# A minibinder against a Sulfurovum nucleotidyltransferase domain

The binder covers a largely nonpolar patch on a target helix, bordered by charged side chains and neighbouring strands. The target is a polymerase beta nucleotidyltransferase domain-containing protein from Sulfurovum, and the binder is a helical design of 66 residues.

Target sequence: MKQTIQHIVRILESAKKQYEEEGIRIIGIFGSYARGTEDRYSDIDIAYIVDHTVFDQKFKGGFAKLLRLEEIKSELQQYLHRKVDLVPFNGGNDRLVQRMKQEMVYV

Starting binder: MTKFKKAMKENMGEYFSDEDIDMFIKALKKNPKKMIKALKRYMEHYGISPKSKKRVLKELKKLAKQ

Co-folded model of the target and the binder:
């Protein structure tokens, strides 16, 4: 059964506080799910920001951070029953960021 | 020092210490497919330049075949 954008937002809102306590701030959904053009093979594109003062204190070193980001992706996929792609909101690609802002469904 | 570790130090040293790289290599041997995907995603998330990403992945794939 196809998930609605409203259902996805509700799930992300319930998970948001936990991730923020670790220094990962879920911003919203963009891409095909935000536009309403998704199909059954589409990834849910989720934007996030890292609060490095918190995240770097909780996860020491690049290996621990790599593992935690992969865990978060897997947890979100489990909650949403769909493939998830986590994308940094301010990762230095201005064209991607502008597209994300234009279509973002904020959480 | 392996060529992969050298490539990581030169291109990812801001993010990965020598110990981080050693731990990654140990994890890679245990589960190569998972760890290749994890590093590719990490580099994408942190906006690593295409040039640096290519150099790291070249050496990663060689190491994973050993």
């Amino acid at each position: 059964m196809k998930q609605t954008i409203q259902h996805i937002v509700r799930i992300l809102e319930s998970a948001k506080k936990q991730y923020e306590e670790e220094g990962i701030r879920i911003i919203g959904i963009f891409g095909s799910y935000a536009r309403g053009t998704e199909d059954r093979y589409s990834d849910i594109d989720i934007a996030y920001i890292v609060d490095h003062t918190v995240f770097d204190q909780k996860f020491k070193g690049g290996f621990a951070k790599l593992l935690r980001l992969e865990e978060i992706k897997s947890e979100l996929q489990q909650y949403l029953h769909r493939k998830v792609d986590l994308v940094p909101f301010n990762g230095g690609n201005d064209r991607l960021v502008q597209r994300m802002k234009q279509e973002m469904v904020y959480v | 020092m392996t060529k992969f570790k050298k490539a990581m130090k030169e291109n990812m040293g801001e993010y990965f210490s020598d110990e981080d790289i050693d731990m990654f290599i140990k994890a890679l041997k245990k589960n190569p497919k998972k760890m290749i995907k994890a590093l590719k995603r990490y580099m994408e998330h942190y906006g690593i330049s295409p040039k640096s990403k290519k150099r790291v992945l070249k050496e990663l794939k060689k190491l994973a075949k050993q």

All structures and binding effects here, however plausible, are computed rather than measured. Each round modifies the best design so far, called the reference, and is compared with it.

## Round 1: Y42W/G47Q

Binder Y42 rests against target K65 and L66, while binder G47 has no steady partner. The variant performs about the same in silico, and the reference stays. W42 keeps only target L66 and Q47 grazes target N90, so the added bulk seems to offer little.

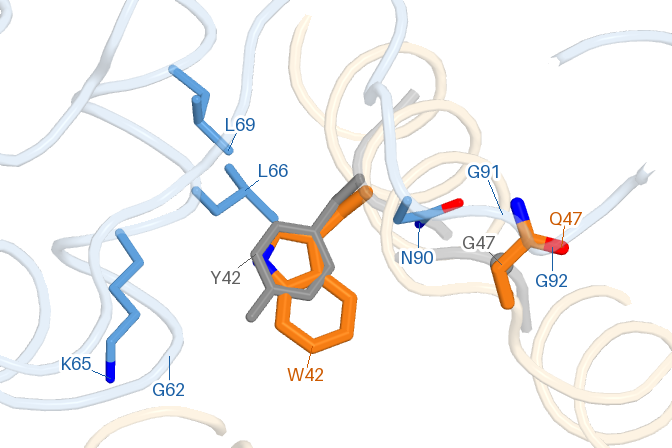
Y42W/G47Q near target K65, L66 and N90, with old side chains gray, new ones orange and target residues blue. Here and below, any dashes link polar atoms that lie close in one sampled model; the text goes by what most predictions agree on, which may be fewer bonds.

## Round 2: M23L/R41E

Binder M23 touches target F63, and binder R41 forms salt bridges with target E70 and D85. The changes are expected to reduce affinity and are dropped. No reliable binding arrangement emerges. Repulsion between E41 and those acids is a likely cause, though L23 may contribute.

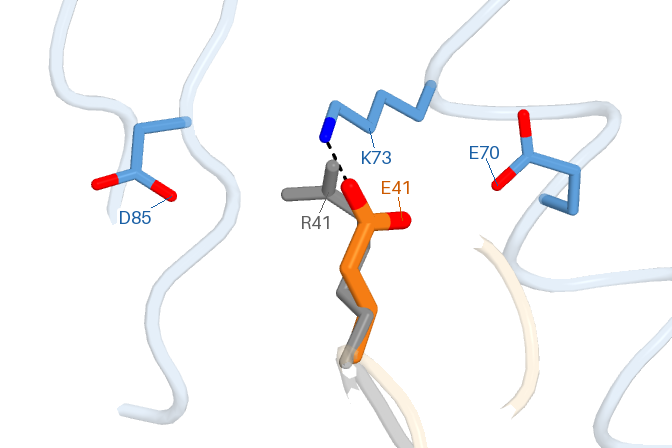
R41E beside target E70, K73 and D85.

## Round 3: D20S/H45I

Binder D20 hydrogen-bonds to the backbone of target G62 and F63, and binder H45 touches target P88. The modelled interaction gets much weaker, so the reference holds. The variant's placement is uncertain. Aspartate suits the exposed backbone amides at the start of a helix, which a shorter, neutral serine may satisfy less well.

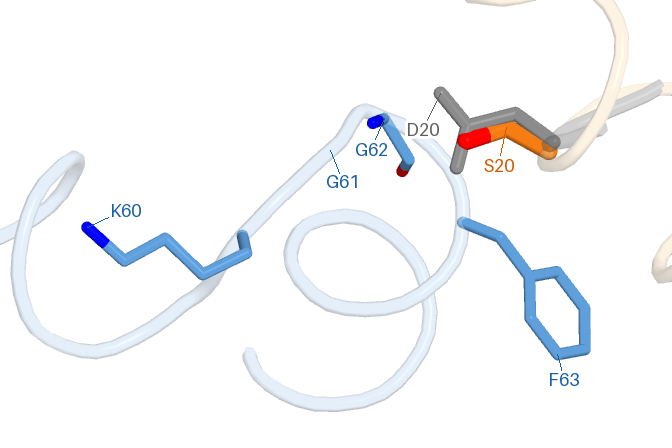
D20S, overlaid on the reference pose, near target G61, G62 and F63.

## Round 4: Y42F/Y46W

In the binder's third helix, Y42 meets target K65 and L66, and Y46 meets only target H52. This pair outperforms the reference in silico and replaces it. F42 lies against target G62 and K65. W46 nestles among target V50, H52, F55, D56, K65 and L69, hydrogen-bonding to H52 and D56. The larger indole probably fills this hollow better, although neither change is tested alone.

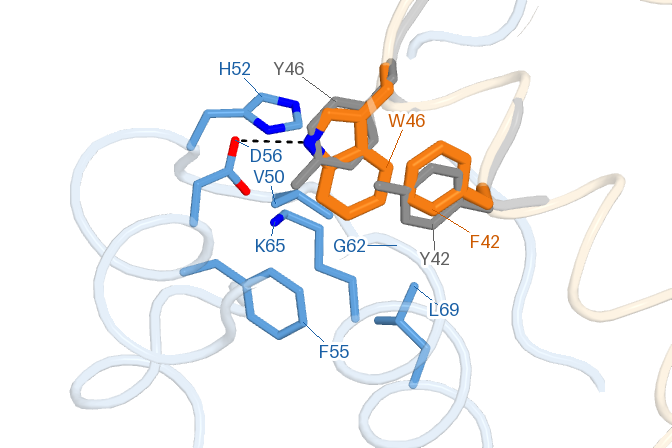
Y42F/Y46W near target H52, F55, D56 and K65, with the old binder overlaid on the new pose.

## Round 5: Y15H/E44V

Binder Y15 shares a backbone hydrogen bond with target G62, and binder E44 touches target P88. The changes are expected to enhance affinity, and both are carried forward. H15 and V44 keep the same partners, so the contacts do not explain the gain. Valine may simply suit the nonpolar proline ring better.

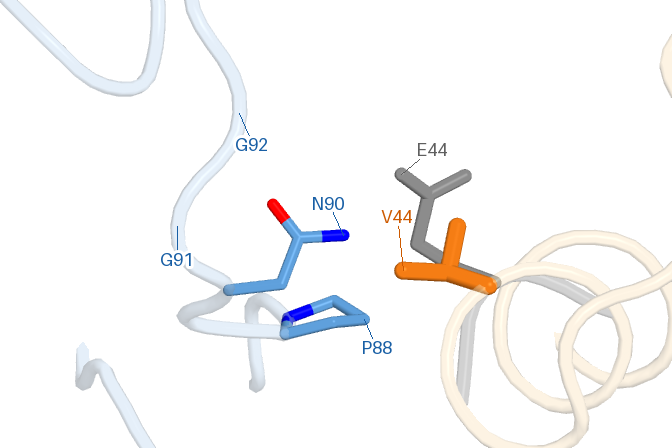
E44V beside target P88, N90 and G91.

## Round 6: H15E/W46Y

Binder H15 holds the backbone bond to target G62, while binder W46 fills the hollow by target H52. The variant underperforms in silico and is set aside. E15 adds a salt bridge to target K65, but Y46 loses target V50, F55 and L69 and the hydrogen bond to H52. The lost burial probably outweighs the new charge pair.

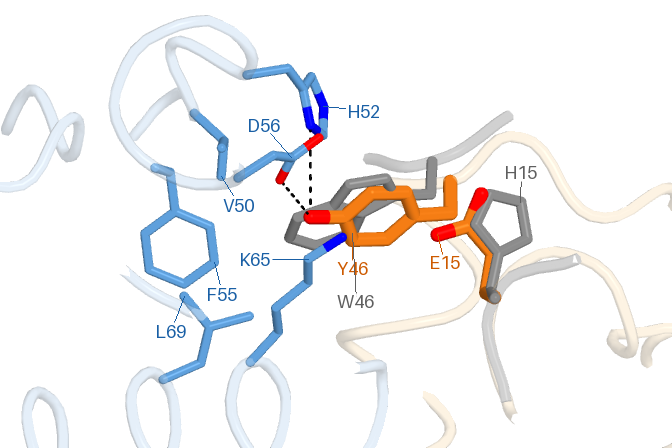
H15E/W46Y with target V50, H52, F55 and K65.

## Round 7: F16L/F24L

F16, in a binder loop, touches target G62, and F24, in the binder's second helix, covers target F63 and L66. A large reduction in affinity is expected, and neither leucine is kept. The binder cannot be placed reliably. Leucine is similarly hydrophobic, so ring size or shape may matter at one or both positions.

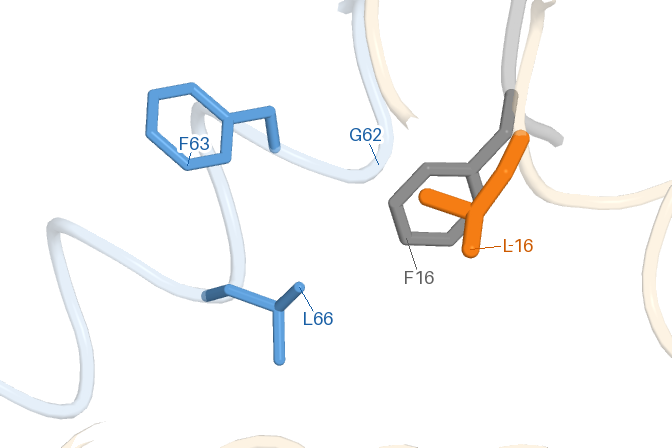
F16L near target G62, F63 and L66.

## Round 8: F16Y/A27S

Binder F16 borders target G62, and binder A27 sits against target F63. The modelled interaction gets far weaker, leaving the reference in place. No dependable pose is found. Each change adds a hydroxyl, which may be costly to bury near the target's phenyl ring.

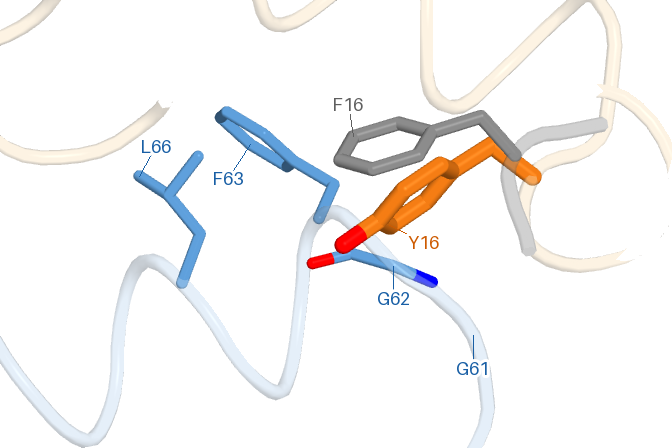
F16Y, overlaid on the reference pose, near target G62, F63 and L66.

## Round 9: L39I/R41L

Binder L39 touches target L66. Binder R41 now pairs with target E70, bonds to the target L86 backbone and lies along target Y48, L69 and P88. In silico the pair underperforms, and it is discarded. I39 retains its partner, whereas L41 keeps only target L69 and P88. Losing arginine's polar bonds is the likelier cause.

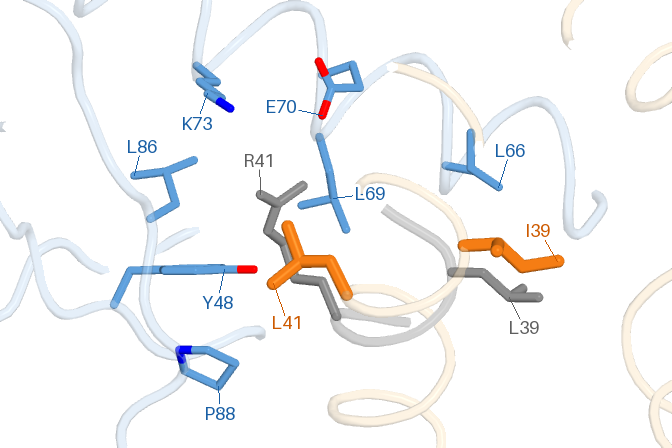
L39I/R41L among target L66, E70, L86 and P88.

## Round 10: K34N/H45D

Binder K34 touches target E70. Binder H45 contacts target Y48, I49, V50 and P88, with a hydrogen bond to Y48 and another from its own backbone to target H52. The modelled interaction gets much stronger, making this the reference.

D45 preserves those contacts except I49, and N34 only brushes target E70 and K73. Binder M35 gains target L66, while binder R41 loses its backbone bond but is no longer close to target K73. Less positive charge near that lysine may help, as may a compact acceptor beside target Y48. The two effects cannot be separated.

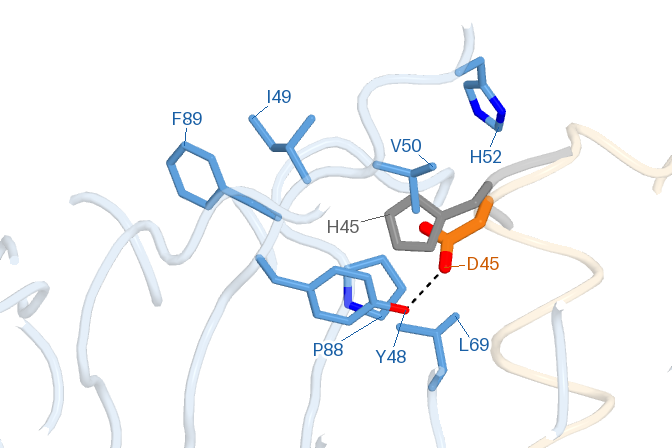
H45D beside target Y48, V50, H52 and P88.

## Round 11: A38I/D45F

Binder A38 sits against target L66 and E70, and binder D45 bonds to target Y48. The variant underperforms by a wide margin in silico and is dropped. Its pose is unresolved. Both replacements could crowd the interface, and a phenyl ring cannot supply aspartate's hydrogen bond.

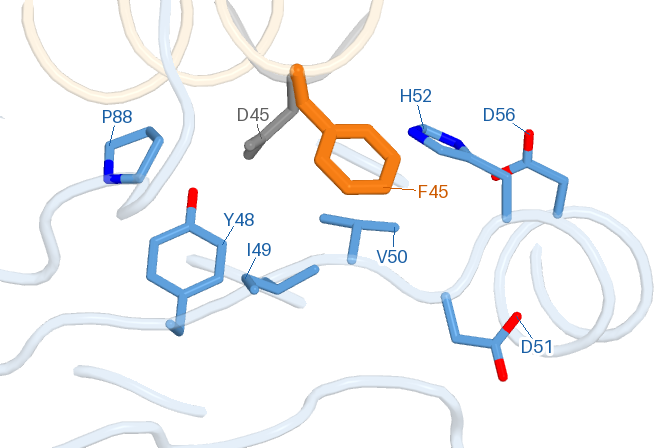
D45F, overlaid on the reference pose, near target Y48, V50 and P88.

## Round 12: F16H/D20T

Binder F16 and D20 both meet target G62 and F63, with D20 bonding to the G62 backbone. These changes are expected to reduce affinity sharply, so the reference stays. The binder shifts: H16 takes over that bond, and T20 touches target F63 and A64. Despite new contacts elsewhere, binder H15 loses its backbone bond and binder M23 and A27 leave target F63, which probably accounts for the cost.

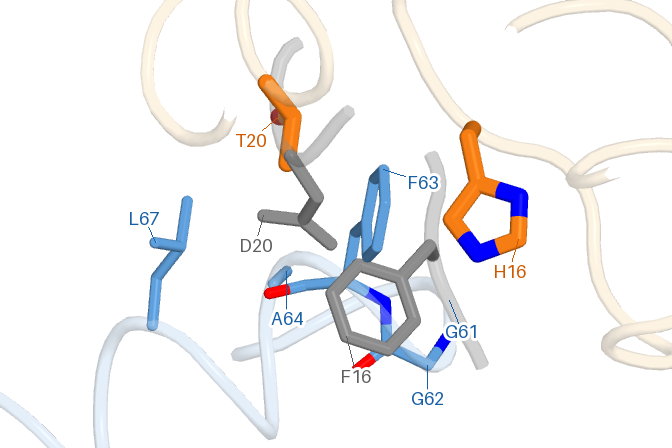
F16H/D20T near target G62, F63 and A64, with the old binder overlaid on the new pose.

## Round 13: A27I/D45K

Binder A27 faces target F63, while binder D45 lies among target Y48, V50 and P88. The modelled interaction weakens greatly, and both changes are rejected. With no trustworthy pose, the cause is uncertain. Isoleucine may be too bulky, and a long cationic lysine may fit poorly in aspartate's place.

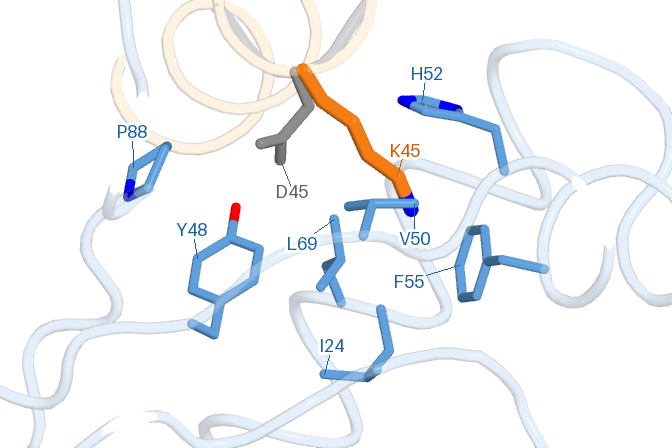
D45K, overlaid on the reference pose, near target Y48, V50 and H52.

## Round 14: M35V/V44T

Binder M35 reaches target L66 and E70, and binder V44 touches target P88 and G91. Expected affinity falls steeply, and the reference is retained. T44 keeps its partners, but V35 makes no steady contact. Binder F24 also loses target F63, and binder A38 and L39 lose target L66, suggesting that methionine's length supports the surrounding packing.

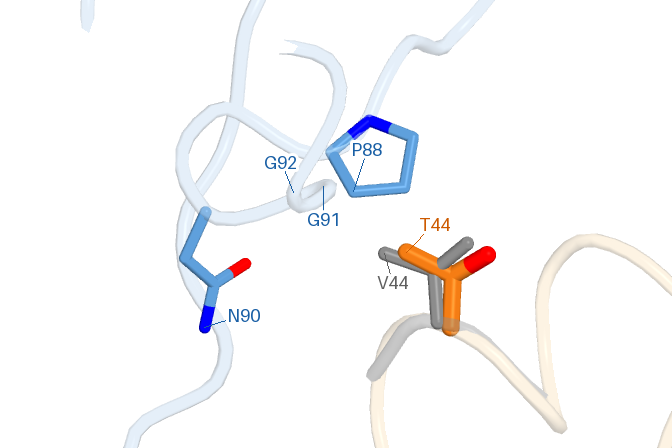
V44T beside target P88, N90 and G91.

## Round 15: L39I/F42M

Binder L39 leans on target L66, and binder F42 on target G62 and K65. This pair underperforms heavily in silico and is not kept. I39 only skims its partner, M42 meets target K65 and L66, and binder W46 loses target V50 and H52. The rigid F42 ring may help seat the tryptophan, though L39I also appears in the weaker variant of round 9.

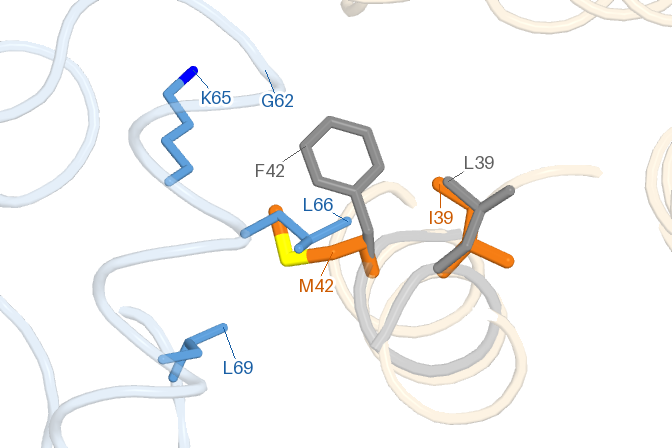
L39I/F42M near target G62, K65 and L66.

## Round 16: F24Y/K37R

Binder F24 covers target F63 and L66, while binder K37 just reaches target D85. Expected affinity is essentially unchanged, and the reference stands. Y24 keeps the same partners, so its hydroxyl appears tolerated. R37 lies near the like-charged target K73 without an evident net cost.

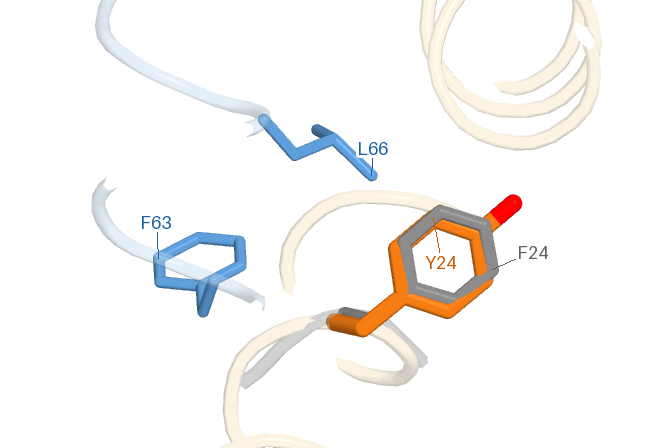
F24Y against target F63 and L66.

## The resulting design: Y15H/K34N/Y42F/E44V/H45D/Y46W

The best design comes from round 10 and includes the changes of rounds 4 and 5. It far outperforms the starting binder in silico, and its interface is predicted with confidence.

Final binder: MTKFKKAMKENMGEHFSDEDIDMFIKALKKNPKNMIKALKRFMVDWGISPKSKKRVLKELKKLAKQ

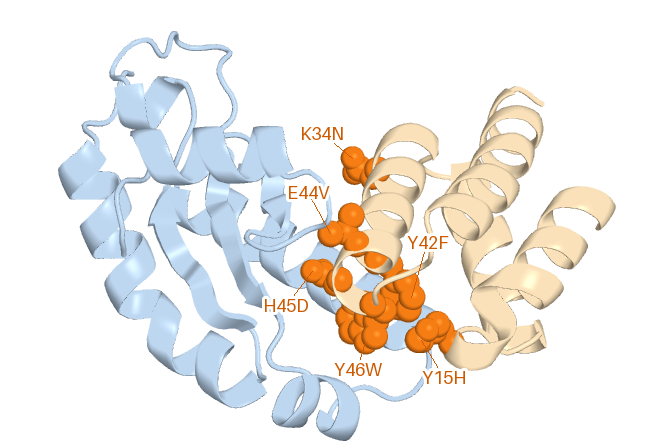
The final complex, with the target pale blue, the binder pale orange and side chains that differ from the start as orange spheres.

## What this target wants

Because the changes come in pairs, preferences at single positions are inferences. The predictions favor a close nonpolar cover over target F63 and L66: binder F16, M23, M35 and L39, an aromatic ring at 24, and small alanines at 27 and 38. Binder D20 and the backbone of H15 secure this cover at target G62.

Along the binder's third helix, they favor R41 to pair with target E70, F42 against target K65, V44 over target P88, D45 to bond with target Y48, and W46 in the hollow by target H52 and F55.

On the binder, they argue against enlarging the alanines, shortening M35 or W46, replacing F16, D20 or R41, and putting a hydrophobic or cationic side chain at 45.